# Designing a minibinder against an Mce-associated membrane protein

The target was an Mce-associated membrane protein from Pseudonocardia, possibly a single domain of it. Its site combined helices and strands with loops, and mixed hydrophobic side chains with several acidic ones.

Target sequence: MTTALLRSALLVALLCAASCSTATAPPEPTTTPPTSDPAAEALAAYERFWTVTDSALAAPGSRDWLPDLRGVATGPALDSLVTDVENYASLPAHTEGQVTRDPAVQQVLGTRVQIVDCVDLGDSRLVSDTTGAVLDDLTNRVPRYRFRAEVVSTNSQWLVERAVPALDEPC

Starting binder, 82 residues: MSPRERIERRLEELMRELGLSPEVREELKRRFLSSLAHVYILAPDGEAYVFEKSSGRVRKADSSRAAERDPGDPSFVLARRR

This is the structural model for those sequences.
């Protein structure tokens, strides 16, 4: 009670200084957390998708790829990847060579991003593990074509939901 | 005719030559639309084929895994737990 005045010493409060100082002095020059950017997130997810997919198809029987594929794909794209990896392993066959891509965001629709890519097959090829024969027609195939994909955010994770070639769309 | 249309026609020709049932043909068409680069086809005779989407080329595959399928399975093999 008495010491109410002492409380005024709370002015310590005066220490408004204190409050002041804390509020201002800091740190806050700039480092705000990175702002979410659906286009950038989707492109990164699309690139991870191909990194994992290319690794799996290059050595399909080397391990259980399902956990890795689940980390980059969902829905129809995941189903197709699992199928492709299992089929390559059962042939048995694997891919050799490198593919070149040039993906771009076509449209952002909230948590869904549409990507258009141009794939150049280069010397990428499917090779039989049994005979060593190249199973692809490297001479007569369409060597460069568009690829269309849809990348979605689910539970703050960006995954490829669709990825299909557009063989009638040259690039 | 576009490259896609020519390649789809080659797939239809293959399905006819292999005598695939209507159910398998519909599934194969769906896989052709959704697959990344190849379509794997198990024919009723137990032979396996690889269809390359970018060319329409078909090659016979090693059918050793095909021999392990259930005899009554009407679908082509892509990942069959069947």

In the starting model, binder L36 rested against target W50 and F147, while binder H38 and Y40 met the helix bearing N87 and Y88. Binder residues 52 to 59 lay along the target loop from V134 to V142. All structures were computed, and the effect of each substitution was deduced from those predictions rather than measured.

## 1. I41L

Introduced into the binder, I41L gave a predicted affinity that was severely compromised. Binder I41, in the first strand, had no steady target contact, yet the mutant could not be placed reliably on the target. Contacts did not explain this, though the change in branching may have disturbed the binder's own packing.

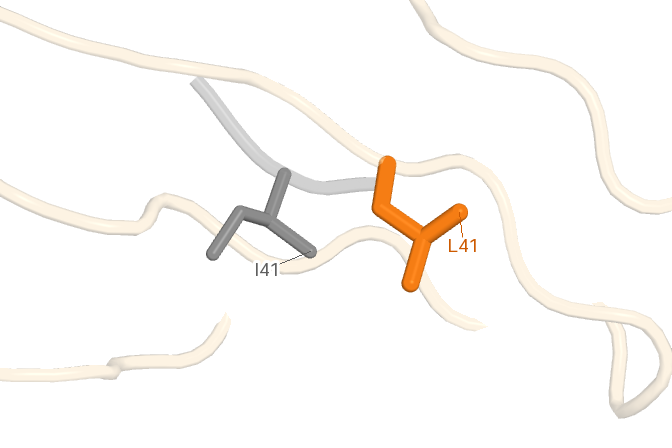
Binder substitution I41L, with the old side chain gray and the new one orange; target residues, blue in these close-ups, are too distant to appear here. These views use one predicted model apiece and draw its polar contacts as dashes; the text follows the consensus of the predictions, so the two can differ.

## 2. R59K

The R59K change was essentially neutral for predicted binding. In the binder's third strand, lysine kept arginine's hydrogen bond to the target V134 backbone but lost its packing against L135. Binder R57 traded its contacts with target D136 for a salt bridge to D137, perhaps compensating. The starting design remained the running best.

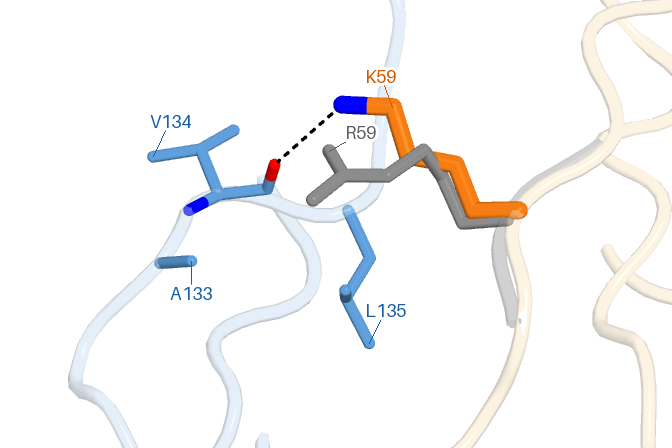
Binder R59K with target A133, V134 and L135.

## 3. L33D, E52Q and A66F

With L33D, E52Q and A66F together, predicted affinity improved. Binder E52, in the second strand, had formed a salt bridge with target R141 and a hydrogen bond to the D137 backbone, but sat close to the like charge of D136. Neutral Q52 gave up both bonds and still packed against D136, plausibly relieving repulsion.

In a binder loop, F66 reached target N87, where alanine had made no steady contact. Helix position 33 only grazed the target before and after. Binder L36 also gained contact with target F49, while binder H38 lost its contacts with L126 and D136. No one substitution could be credited, and all three were carried into the new running best.

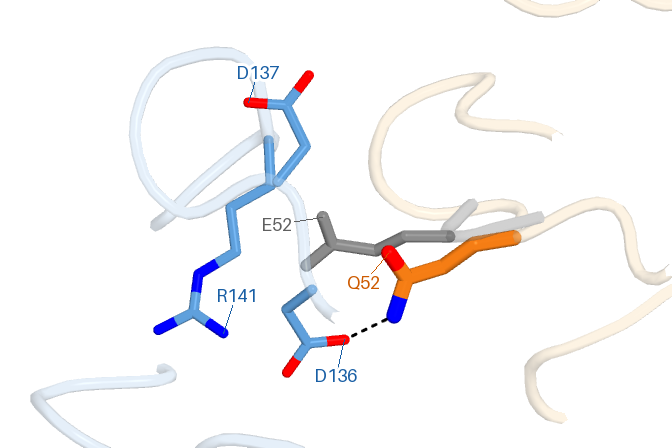
Binder E52Q with target D136, D137 and R141.

## 4. R59K

Introduced into the new running best, R59K left predicted affinity about the same. Packing against target L135 dwindled to a light touch, and binder L36 lost contact with target A163. Either basic residue appeared acceptable at position 59, and arginine stayed.

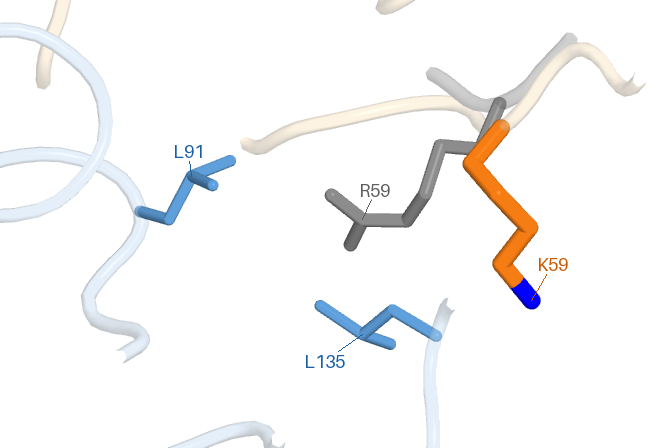
Binder R59K with target L91 and L135.

## 5. D33Y, R69K and F76W

The combination of D33Y, R69K and F76W hurt predicted binding. Binder Y33 merely brushed target V164. In the loop, K69 kept arginine's salt bridge to target E86 but lost its hydrogen bond to N87. W76, in the fourth strand, packed against and hydrogen-bonded to N87, where phenylalanine had made no steady contact. The added contacts did not yield a better design, and the cause of the decline was unclear. The mutant was dropped.

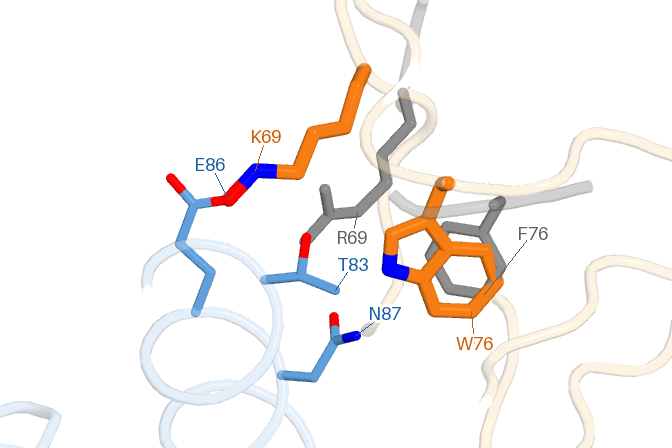
Binder R69K and F76W with target T83, E86 and N87.

## 6. R6V, S55K and R65E

For R6V, S55K and R65E together, modelled affinity worsened sharply, and no dependable pose emerged. Binder R6, in the first helix, had only skimmed target N140 and V142. In the loops, S55 had packed against target R141, and R65 had packed against S90 and bonded to its backbone. Lysine beside R141 could have introduced repulsion, and glutamate could not have donated arginine's hydrogen bond, but neither effect was isolated. None of the substitutions was kept.

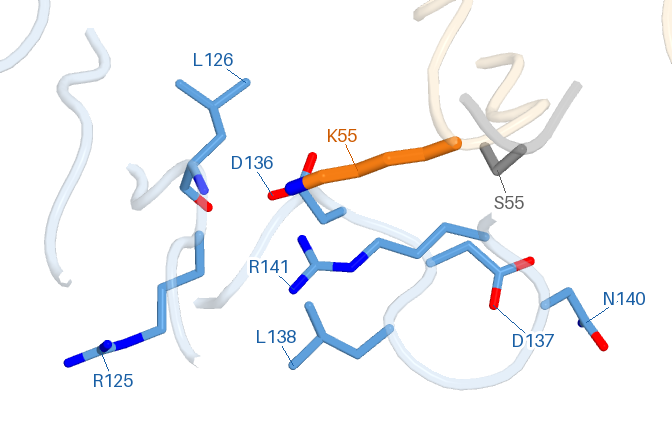
Binder S55K, laid onto the earlier pose, with nearby target residues including D136, D137, N140 and R141.

## 7. H38P

Introduced alone, H38P greatly compromised predicted affinity, leaving the binding pose uncertain. Binder H38, in the first strand, had both packed against and hydrogen-bonded to target Y88. Proline lacks the polar ring and also the backbone NH used in strand pairing, so the damage may have involved both interface and fold. Histidine was retained.

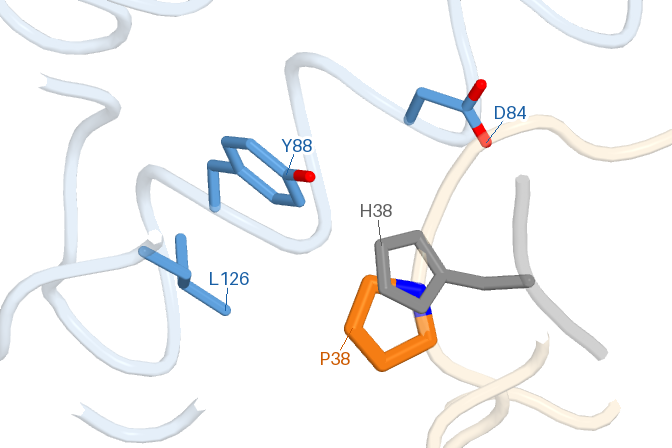
Binder H38P with target D84, Y88 and L126.

## 8. Y40S, Q52Y and K53V

The Y40S, Q52Y and K53V changes together badly hurt predicted binding, with no credible placement on the target. Binder Y40, in the first strand, had lain against target T83 and N87 and hydrogen-bonded to D84, a reach that serine could hardly match. Binder Q52 had packed against target D136, and loop residue K53 against P165. With three contact positions altered at once, the loss could not be apportioned. The running best stood.

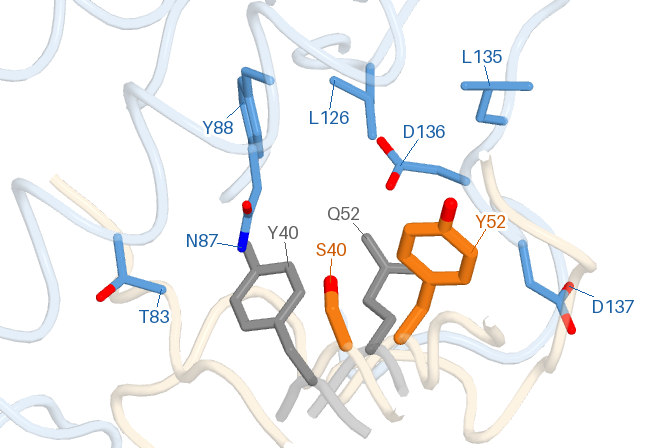
Binder Y40S and Q52Y, laid onto the earlier pose, with target residues including T83, N87, Y88 and D136.

## 9. A37V

With A37V, predicted affinity worsened. Binder A37, in the loop before the first strand, had grazed target D84, and valine added only a faint contact with S80. Elsewhere, binder H38 and S75 gained hydrogen bonds, but binder L36 lost its packing on target S80, F66 left N87, and R65 lost its bond to the S90 backbone. The branched side chain may have shifted how the binder sat against the helix. Alanine stayed.

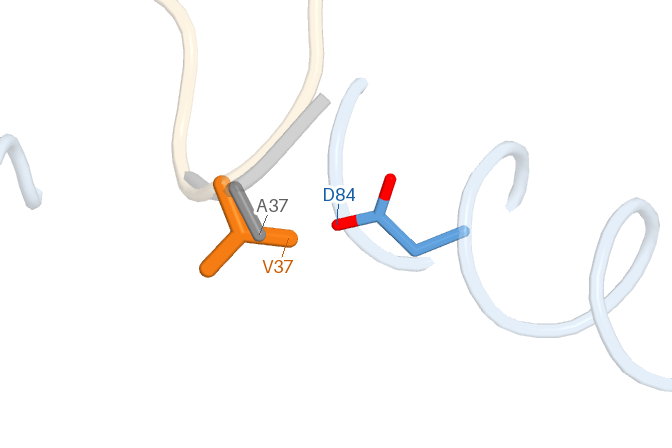
Binder A37V with target D84.

## 10. Y40K

Introduced into the binder, Y40K gave a much weaker predicted affinity and no trustworthy pose. Lysine might have been expected to suit target D84, but it replaced a tyrosine that both bonded to that residue and covered T83 and N87. This suggested that a positive charge could not stand in for the ring and its hydroxyl. Tyrosine was kept.

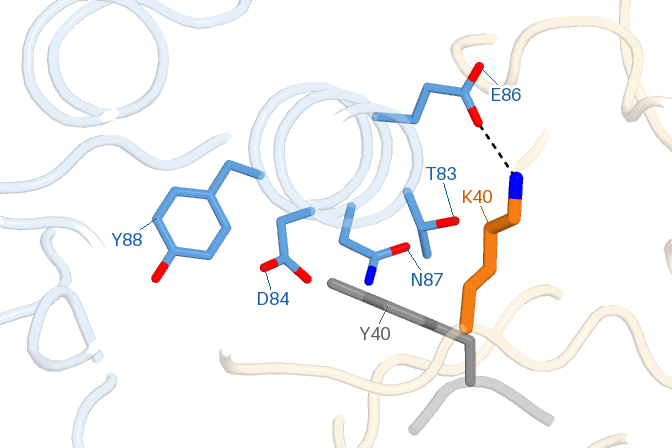
Binder Y40K with target T83, D84, E86, N87 and Y88.

## 11. H38M, Y40K and S54W

The combination of H38M, Y40K and S54W was very harmful to predicted binding, and the model found no convincing arrangement. Methionine could not reproduce binder H38's hydrogen bond to target Y88, while tryptophan added bulk to a binder loop whose backbone paired with target V142. Since Y40K alone had been enough for such a loss, little could be learned about the other two. All were discarded.

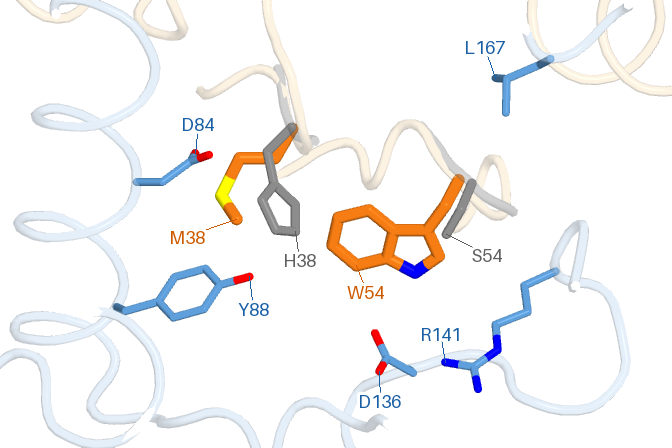
Binder S54W and H38M, laid onto the earlier pose, with target D84, Y88, D136, R141 and L167.

## 12. L36P, F66A and S75G

With L36P, F66A and S75G, computed affinity fell steeply and the pose became unreliable. All three lay in binder loops. L36 had nestled among target F49, W50, S80, L81 and A163, with a backbone hydrogen bond to S80. Proline probably fitted this largely hydrophobic patch poorly, but the mutant also removed the side chains that packed on target N87 (F66) and T83 (S75), so the cause was not isolated. It was not carried forward.

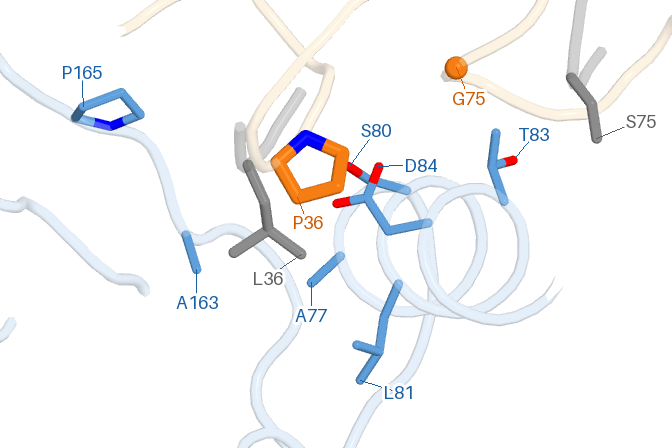
Binder L36P and S75G, laid onto the earlier pose, with target residues including S80, L81, T83 and A163.

## 13. S54I

Introduced into the binder, S54I improved predicted affinity. Loop residue S54 had contacted the target through a backbone-to-backbone hydrogen bond with V142. Isoleucine preserved that bond and added packing against target R141 and Y145. Its hydrocarbon side chain likely suited the tyrosine ring and the aliphatic stem of the arginine.

Binder H38 also gained a hydrogen bond to target D84, while L36 lost its packing on S80 and R65 its bond to S90. Those same shifts had accompanied A37V, making the new packing the likelier source of the gain. This mutant became the running best.

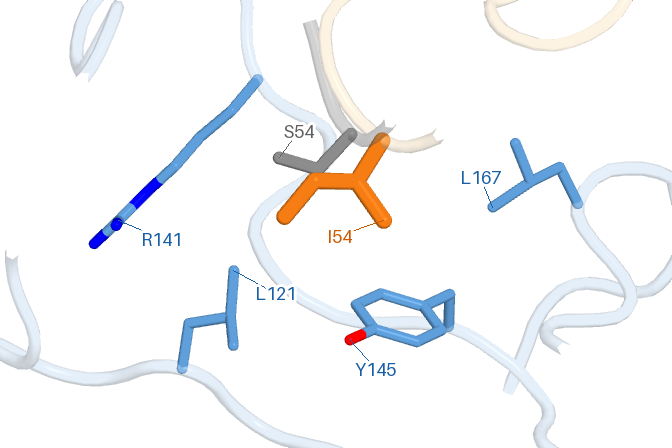
Binder S54I with target L121, R141, Y145 and L167.

## 14. A37V, R59K and R65P

The A37V, R59K and R65P changes together hurt predicted binding severely, and no pose could be assigned with confidence. Binder A37 and R59 had only lightly touched target D84 and L135, respectively, while R65 had packed on S90. Earlier, A37V had been unfavorable and R59K neutral. Proline at 65 may have added to the damage by constraining its loop, but it was not tested alone. The running best was unchanged.

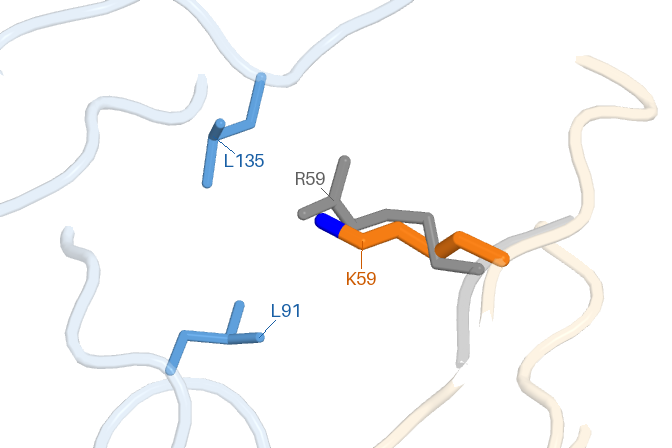
Binder R59K, laid onto the earlier pose, with target L91 and L135.

## 15. I41L, R59K and S75G

For I41L, R59K and S75G together, predicted affinity worsened. Binder position 41 again had no steady target contact, K59 lost the light touch on target L135, and G75 lost serine's packing on T83. Binder L36 also parted from target A163. A pose survived here, unlike with I41L in the starting design, so that substitution's effect seemed to depend on the surrounding sequence. The mutant was set aside.

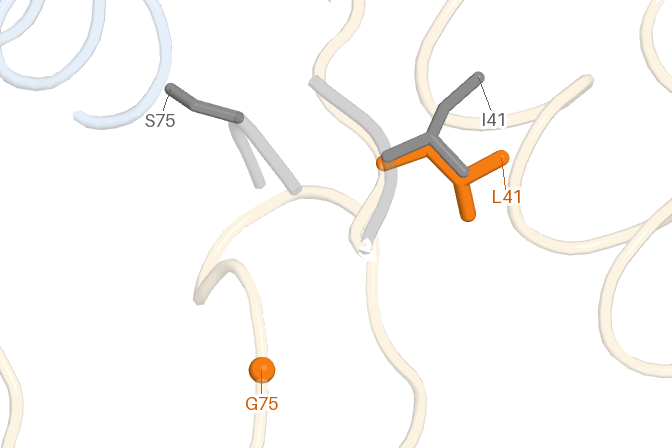
Binder S75G and I41L, with the old binder laid onto the new pose and no target residue near enough to be drawn.

## 16. D33L, R69H and S75F

Introduced together, D33L, R69H and S75F compromised predicted affinity. Restoring leucine at binder position 33 left the marginal contact with target V164 unchanged. Binder R69 had hydrogen-bonded to target T83 and formed a salt bridge with E86, but the shorter, mostly neutral histidine held neither. F75 lost serine's packing on T83, and binder Q52 lost a hydrogen bond to target D136. Weaker contact with the helix was a plausible cause, though no substitution was isolated. None was kept.

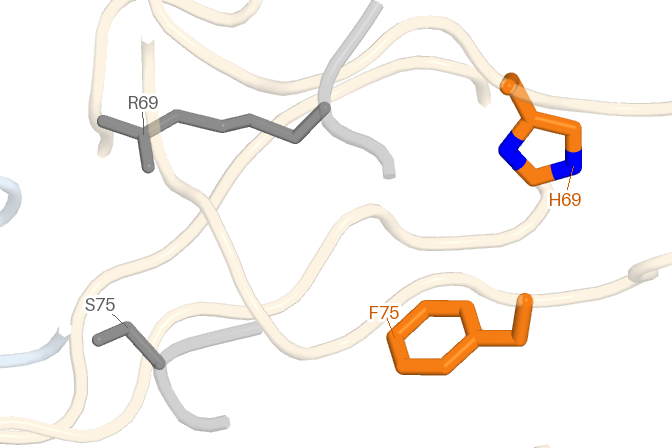
Binder S75F and R69H, with the old binder laid onto the new pose and no target residue near enough to be drawn.

## The overall best design

The best design was mutant 13, which carried L33D, E52Q, S54I and A66F. It was predicted to bind far better than the start, with a confidently modelled interface.

Final sequence: MSPRERIERRLEELMRELGLSPEVREELKRRFDSSLAHVYILAPDGEAYVFQKISGRVRKADSSRFAERDPGDPSFVLARRR

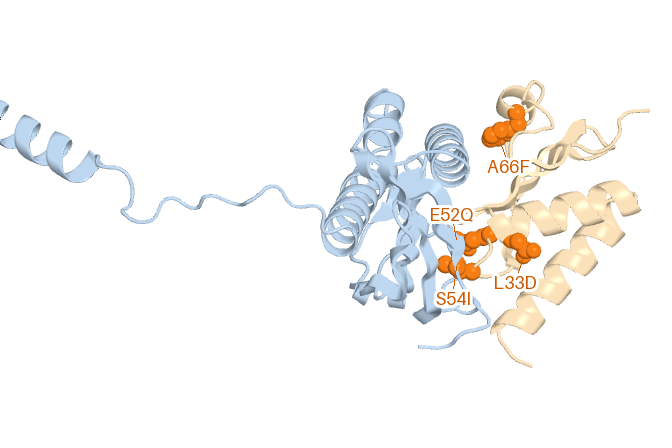
The final complex, with the target pale blue, the binder pale orange and the side chains that differ from the start shown as orange spheres.

## What the predictions favored

The models favored a binder spanning three parts of the target. In the hydrophobic patch of target F49, W50, L81 and A163, the best design placed a leucine, L36.

Along the target helix from T83 to Y88, the predictions favored rings able to hydrogen-bond: binder H38 against Y88 and Y40 against T83 and N87, both bonding to D84. A small A37 was preferred to valine beside them. Binder F66 on target N87, R69 paired with E86 and S75 on T83 completed this face, although their individual value was not established.

At the target loop, the clearest gain came from hydrophobic I54, which packed on R141 and Y145 while keeping its backbone bond to V142. Neutral Q52 beside acidic D136 was favored as part of a group, and position 59 accepted arginine or lysine.

The predictions argued against proline at 38, lysine at 40, valine at 37 and leucine at 41, even though that last position made no steady target contact. Prolines at 36 and 65 appeared only in combinations that fared very poorly, and so warranted caution.